# A nanobody against a PemK/MazF-like toxin

The most distinctive residue at this site is a tryptophan, set on a helix with an arginine one turn away and a loop to either side. It belongs to a PemK-like, MazF-like toxin of a type II toxin-antitoxin system from Eubacteriales, and the binder is a nanobody. All structures and binding effects here are computed, not measured.

The target, possibly one domain of the protein: MSVAVKGRRQIIVGDQKYIWYVALDDDSPYHFLNIVSDDKCLILSCPLKTETEYVISKGRVFQTKATNGVWNRYLLPFKTPDVITPAFVERLIVWATQITDAVPIYDIGLPV

The starting nanobody: EVQLVESGGGLVQAGGSLRLSCVASGIIISTRTIAWYRQPPGNERDWVATIFAIYEEYADSVKGRFTVSRDNAKNTLYLQMNSLEPEDTATYYCWDFRNQIWGQGTLVTVSS

Modelled complex:
């Protein structure tokens, strides 16, 4: 996944550095929050302003479990805000890396 | 078997305080997103607060008056309710996001 460097921001959560950015999706009318860890183990895409709040895991690890690059959708237990802030990004990263309660959802017409 | 058991409800005068407890068994509460909901008489359940890791979120109607907290050693979630109003009268439930289960509820009645 290649994205222009302009507009990318960095955040440190725990001992790990991540980049994050919001971009309009090429294949849908939604903006996505994208998060990538430096080691590429965590890769998240979160469509914004959808009726169902979820995140897509695209990396090799999600919530301490190996995912081996398989793309999966998981329900979020909280709403995404109208304006994405570093505080929200940290919250999502902590949930995606330190909590073990993600509920998978399957192909029901949601953005990928 | 996963169980959530609420307690601490009762009758209180407007302006008073109560602390509710939710004791969990069959899960480790610190690894989960847990929420408080309430159901006013004759109405649907309304979201009150959510906690995961160090993060807390509150419904606008309770911000500044209610505080959620957790005691991991006792596997217990708390809801501290201050400045109670008659509109806070409801059965209060805790809810585990992962398993989609509710406790039995504890009744809070706030009189004028």
């Amino acid at each position: 996944m290649s994205v222009a460097v302009k507009g990318r921001r960095q955040i440190i959560v725990g001992d790990q550095k991540y980049i994050w950015y919001v971009a309009l999706d090429d294949d849908s009318p939604y903006h996505f929050l994208n998060i990538v860890s430096d080691d590429k183990c965590l890769i998240l895409s979160c469509p914004l302003k959808t009726e169902t709040e979820y995140v897509i895991s695209k990396g090799r690890v999600f919530q301490t479990k190996a995912t081996n690059g398989v793309w999966n959708r998981y329900l979020l237990p909280f709403k995404t805000p109208d304006v994405i802030t570093p505080a929200f990004v940290e919250r999502l990263i902590v949930w995606a890396t330190q909590i073990t309660d993600a509920v998978p959802i399957y192909d029901i017409g949601l953005p990928v | 078997e996963v169980q959530l058991v609420e307690s601490g409800g009762g009758l209180v005068q407007a302006g008073g305080s109560l602390r509710l407890s939710c004791v969990a068994s069959g899960i480790i509460i610190s690894t989960r997103t847990i929420a408080w909901y309430r159901q006013p008489p004759g109405n649907e359940r309304d979201w009150v607060a959510t906690i995961f890791a160090i993060y807390e979120e509150y419904a606008d109607s309770v911000k500044g008056r209610f505080t959620v907290s957790r005691d991991n050693a006792k596997n217990t979630l708390y809801l501290q309710m201050n400045s109670l109003e008659p509109e806070d009268t409801a059965t209060y439930y805790c809810w585990d996001f992962r398993n989609q289960i509710w406790g039995q509820g504890t009744l809070v009645t706030v009189s004028s």

Numbering is sequential along each chain, with no antibody scheme. The target's helix presents E90, R91, V94 and W95, with L75 to F78 on one side and I99 to V103 on the other. Each candidate is compared with the parent, the best design up to that point.

## T31->I/A53->G/F97->G

In the parent, CDR1's T31 makes a main-chain hydrogen bond with target T100, CDR2's A53 grazes V94 and I99, and CDR3's F97 lies against L75, L76, P77 and V103. In this variant, the predicted interaction is greatly weakened. No reliable pose emerges. Losing the ring from that hydrophobic patch is a plausible cause, though the other mutations may contribute.

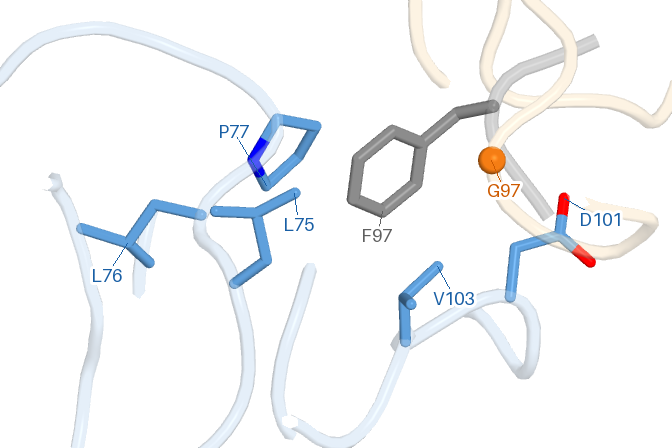
F97->G beside target L75, L76, P77 and V103, with the old side chain gray, the new residue orange and the target's residues blue. These views use one predicted model apiece and draw its polar contacts as dashes; the text counts only contacts that most of the models share.

## S30->I/T31->L

Binder S30 only brushes target I99, while T31 bonds to T100 through its backbone. Here's what the pair does to predicted affinity: it leaves it about unchanged, so the parent stays. I30 still only brushes I99, and L31 keeps the backbone bond. The added hydrocarbon apparently finds little to bury itself against.

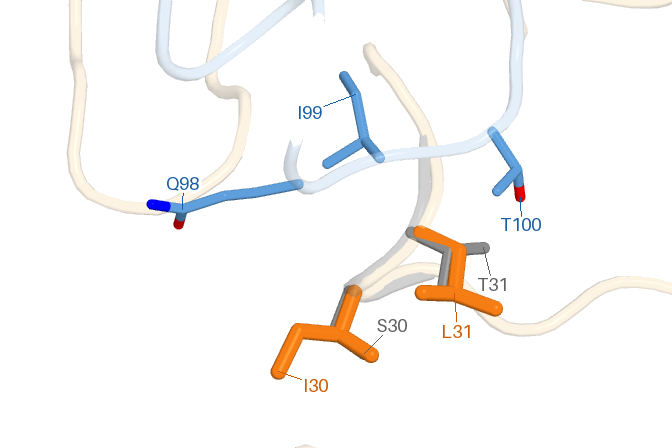
T31->L and S30->I near target Q98, I99 and T100.

## T31->P/Y55->F/R98->F

Besides T31, this changes CDR2's Y55, which hydrogen-bonds to target E90 and leans on R91 and V94, and CDR3's R98, which rests on D101 and bonds to the A102 backbone. Once these are introduced, the nanobody is predicted to bind far more weakly. Its placement is uncertain. Proline restricts the backbone and the phenylalanines remove hydrogen-bond donors, so any of them could be responsible.

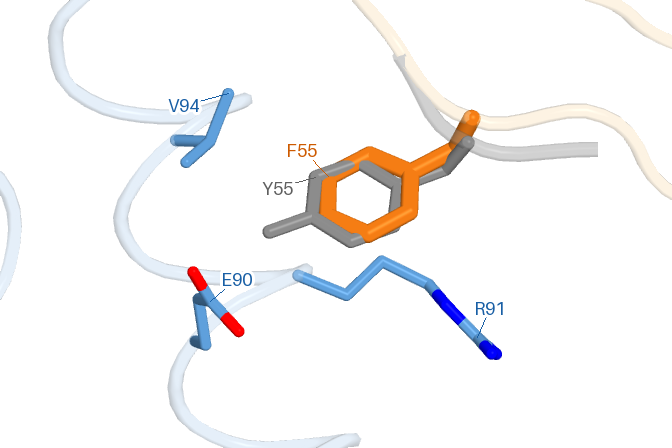
Y55->F beside target E90, R91 and V94.

## T31->S/F97->Y

Binder T31 holds target T100, and F97 covers L75 to P77 and V103. In this variant, the modelled interaction is essentially preserved, and the parent is kept. Y97 hydrogen-bonds to the backbone of L75 and V103 and reaches W95, D101 and A102, while binder F52 picks up V94. S31 loses the T100 bond. Gains and losses may cancel, but the patch evidently accommodates a polar ring.

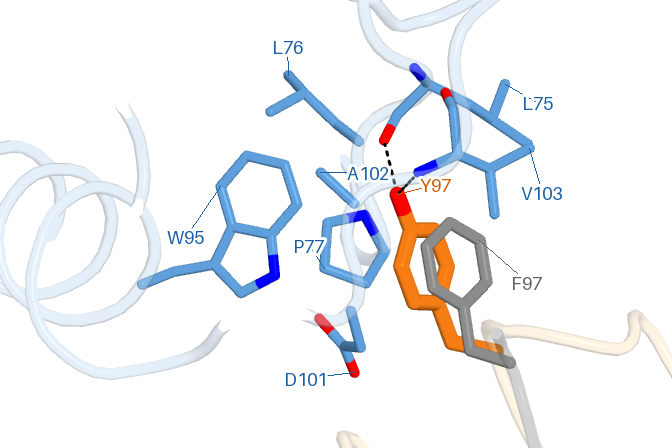
F97->Y among target L75, L76, P77, W95, D101, A102 and V103.

## F52->Y/E57->L/R98->E

In CDR2, F52 nestles against target F78, R91 and W95, and E57 forms a salt bridge with R91; binder R98 sits on D101. Here's what these mutations do: they lower predicted affinity sharply. The complex cannot be placed with confidence. A glutamate beside D101 could be repelled, and a hydroxyl may fit poorly where F52 sits.

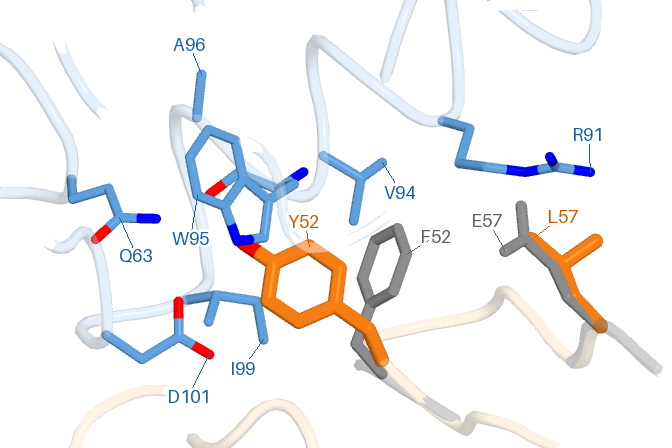
F52->Y and E57->L, laid onto the parent's pose, near target R91, V94 and W95.

## T31->S/F52->L/R98->K

These conservative swaps affect T31 at target T100, F52 against F78, R91 and W95, and R98 at D101 and A102. Once they are made, the nanobody becomes a weaker binder in the prediction. There is no dependable pose. Since S31 is tolerated alongside Y97, suspicion falls on losing the flat ring at 52 or the guanidinium at 98.

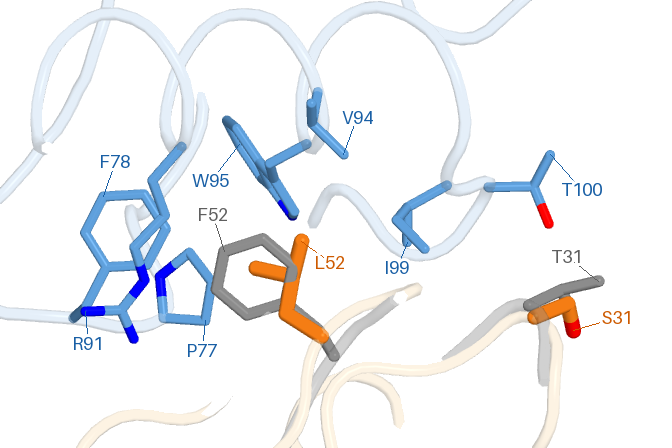
F52->L and T31->S with target F78, R91, W95, I99 and T100.

## F52->W/A53->L/Y55->D

All of these face the target's helix: F52 at R91 and W95, A53 lightly at V94, and Y55 at E90, R91 and V94. In this variant, the computed interaction is much weaker. No convincing arrangement is found. The larger residues may crowd the helix, and aspartate puts a negative charge near E90.

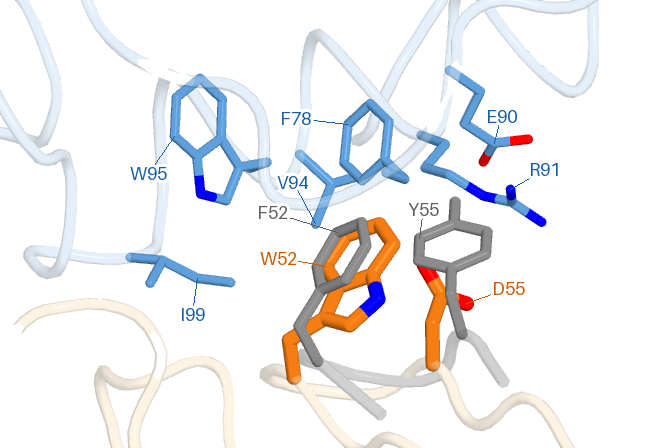
F52->W and Y55->D with target F78, E90, R91, V94 and W95.

## R32->K/T33->V/F97->M

In CDR1, R32 skims target I99 to D101, while T33 touches P77 and hydrogen-bonds to D101 through both side chain and backbone. F97 covers the L75 patch. Here's what the combination does: it lowers expected affinity. The pose is unresolved. Valine has threonine's shape without its hydroxyl, and methionine lacks a ring; either loss could matter.

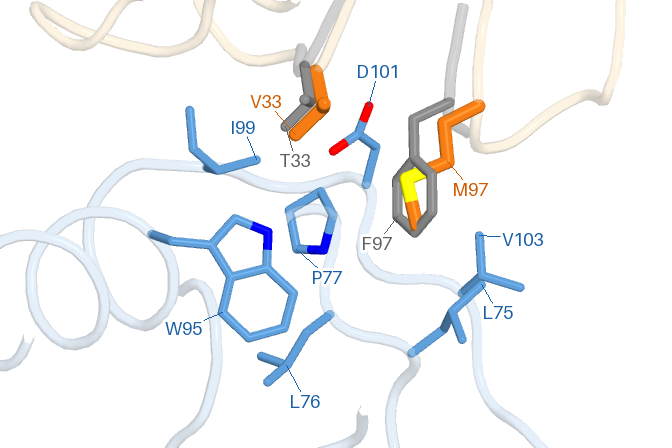
F97->M and T33->V with target L75, P77, W95, D101 and V103.

## R32->K/F97->H

Again binder R32 only skims target I99 to D101, and F97 lies on L75, L76, P77 and V103. Once this pair is introduced, the nanobody is predicted to be a far tighter binder, and it becomes the parent.

K32 hydrogen-bonds to T100 and settles against T100 and D101. H97 bonds to the L75 backbone while contacting P77, D101 and V103. A small polar ring seems to suit a greasy patch edged with exposed backbone, though the credit cannot be divided between the mutations. The preceding candidate also has K32, which points to V33 or M97 as its problem.

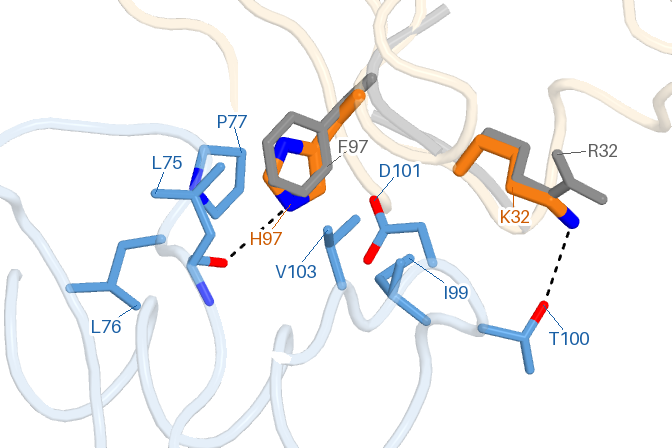
F97->H and R32->K with target L75, P77, T100, D101 and V103.

## T33->K/F52->Y

In the new parent, T33 still touches target P77 and bonds to D101, and F52 contacts I99 as well as F78, R91 and W95. In this variant, the predicted interaction is severely weakened. No trustworthy pose results. Lysine might seem a good partner for D101, but it is probably too long for threonine's place, and Y52 is again a suspect.

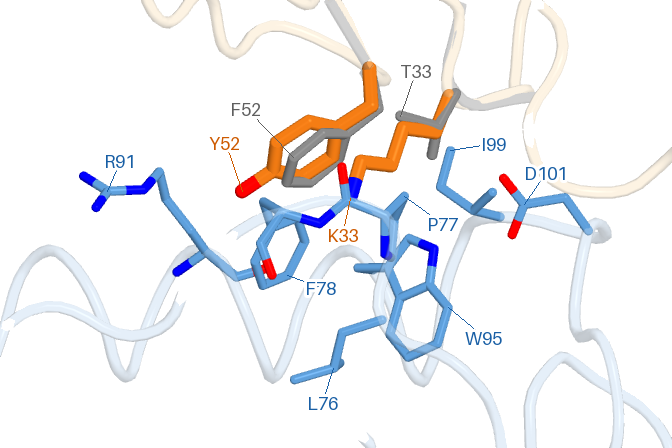
T33->K and F52->Y, laid onto the parent's pose, with target P77, F78, W95 and D101.

## T31->P/F52->V/Y55->N

Binder T31 now bonds to target T100 through side chain and backbone, while F52 and Y55 cover the helix from E90 to W95. Here's what these mutations do: they cut predicted affinity drastically. The binding mode is left undefined. Removing both rings likely strips away much of the packing against the helix.

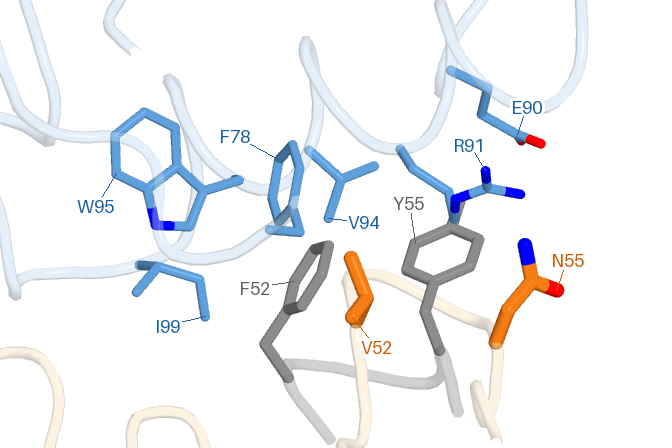
F52->V and Y55->N, laid onto the parent's pose, with target F78, E90, R91, V94 and W95.

## Y55->D/H97->G/R98->L

Binder Y55 bonds to target E90, H97 bonds to the L75 backbone, and R98 rests on D101. Once all are replaced, the nanobody is expected to bind far more weakly. The prediction settles on no clear pose. Contacts with the helix and both flanks are disturbed together, so no single cause stands out.

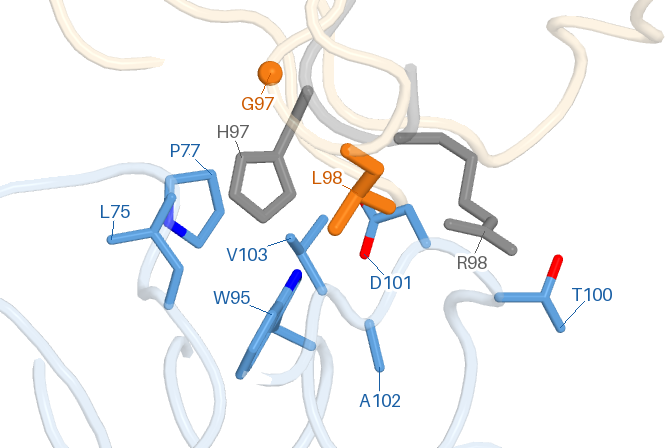
H97->G and R98->L, laid onto the parent's pose, with target L75, P77, D101 and V103.

## I34->M/E57->M/H97->G

Binder I34 has no consistent target contact, E57 pairs with target R91, and H97 fills the L75 patch. In this variant, the modelled interaction is weakened.

M34 stays off the interface. M57 lies against F78, F88 and R91, framework W47 meets F78 and K79, and binder T50 bonds to the P77 backbone. However, T31 lets go of T100, and G97 merely grazes V103. The vacated patch is the likeliest cost.

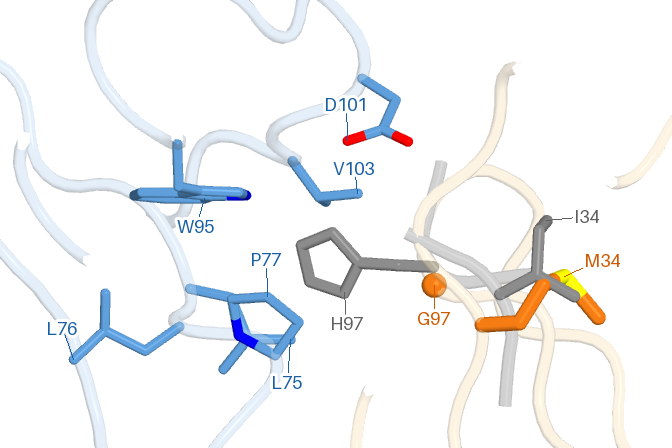
H97->G and I34->M with target L75, P77, W95, D101 and V103.

## S30->I/K32->G/F52->R

Binder S30 makes no lasting contact, K32 bonds to target T100, and F52 sits against F78, R91, W95 and I99. Here's what this set does: it lowers computed affinity steeply. No credible pose is obtained. Arginine would bring a positive charge into a largely hydrophobic spot beside R91, and glycine gives up the lysine's contacts.

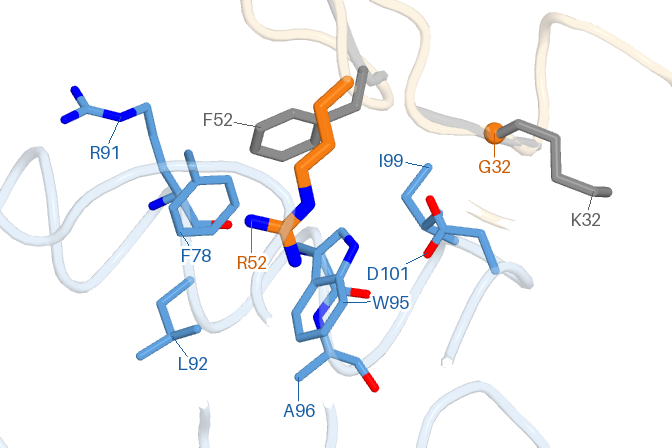
F52->R and K32->G, laid onto the parent's pose, with target F78, R91, W95, I99 and D101.

## I34->M/I54->R/E57->M

Neither I34 nor CDR2's I54 has a steady hold on the target, while E57 makes its salt bridge with R91. Once these mutations are introduced, the nanobody becomes a tighter binder in the prediction, and this is the new parent.

M34 and R54 make no steady contact either. M57 again meets F78, F88 and R91, with the same gains at binder W47 and T50 and the same release of T31. Hydrophobic packing here may be worth more than the salt bridge, although indirect effects of M34 and R54 remain possible. The earlier M34/M57 candidate differs only in having I54 and G97, which supports the value of H97.

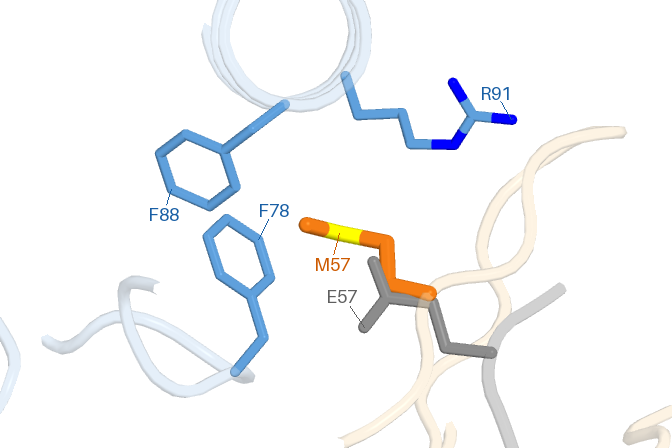
E57->M beside target F78, F88 and R91.

## M57->E/R98->P

Binder M57 lies against target F78, F88 and R91, and R98 against D101. In this variant, the predicted interaction is weakened. The salt bridge and T31's bonds to T100 return, and P98 still touches D101. But position 57 no longer reaches the phenylalanines, W47 leaves F78 and K79, and T33 loses a hydrogen bond it makes to W95 in the parent. This fits a preference for methionine, though the proline may share the blame.

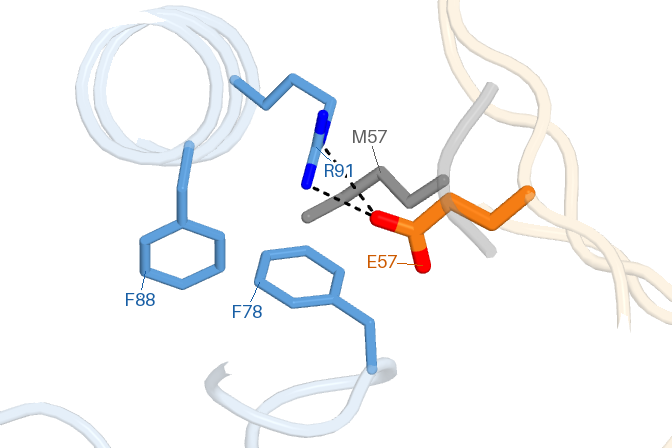
M57->E beside target F78, F88 and R91.

## T33->A/Y55->R/R98->E

Binder T33 bonds to target W95 and D101, Y55 leans on E90, R91 and V94, and R98 rests on D101. Here's what these mutations do: they greatly reduce expected affinity. The pose is too uncertain to read. Alanine removes the hydroxyl, and the new charges could face like charges, R55 near R91 and E98 near D101.

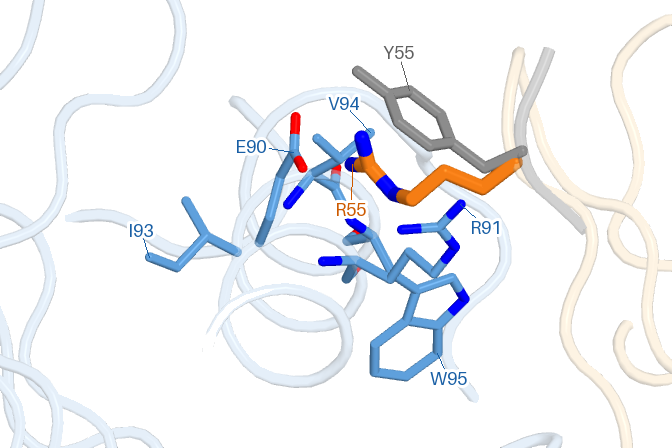
Y55->R, laid onto the parent's pose, with target E90, R91, V94 and W95.

## R32->K/I34->M/I54->R/E57->M/F97->H

The best design carries these mutations. It is predicted to bind far better than the starting nanobody, with a confidently modelled interface.

Its sequence: EVQLVESGGGLVQAGGSLRLSCVASGIIISTKTMAWYRQPPGNERDWVATIFARYEMYADSVKGRFTVSRDNAKNTLYLQMNSLEPEDTATYYCWDHRNQIWGQGTLVTVSS

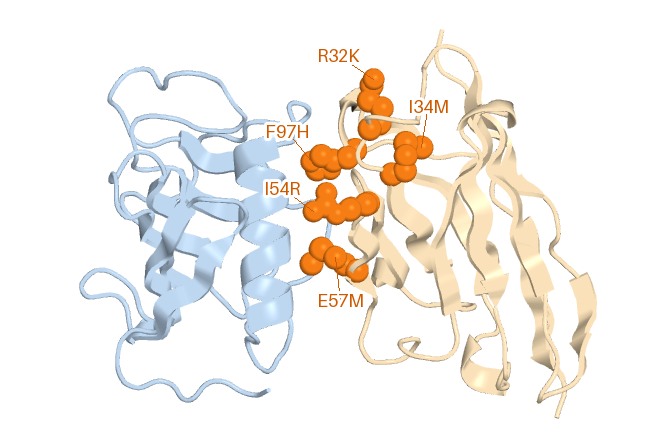
The whole final complex, target pale blue and binder pale orange, with side chains that differ from the start as orange spheres.

## What this target wants

The predictions favor aromatic cover for the target's helix, with binder F52 against F78, R91, V94, W95 and I99, and Y55 along E90, R91 and V94. Next to them, they favor methionine at 57, reaching F78 and F88, supported by W47 and T50 along target P77 to K79.

On the other side, they favor a small hydroxyl side chain at 33 for W95 and D101, and arginine at 98 beside D101. Position 97 seems to need a ring, with histidine, which bonds to the L75 backbone, doing best in company with K32. Positions 30 and 31 are more forgiving, and the T31 bonds to T100 appear dispensable.

The changes to avoid are glycine at 97, replacements of T33, F52, Y55 or R98, and charges facing like charges. Binder D60 already lies near target D82, a possible repulsion that remains untested. Every candidate carries several mutations, so these preferences are inferences from combinations.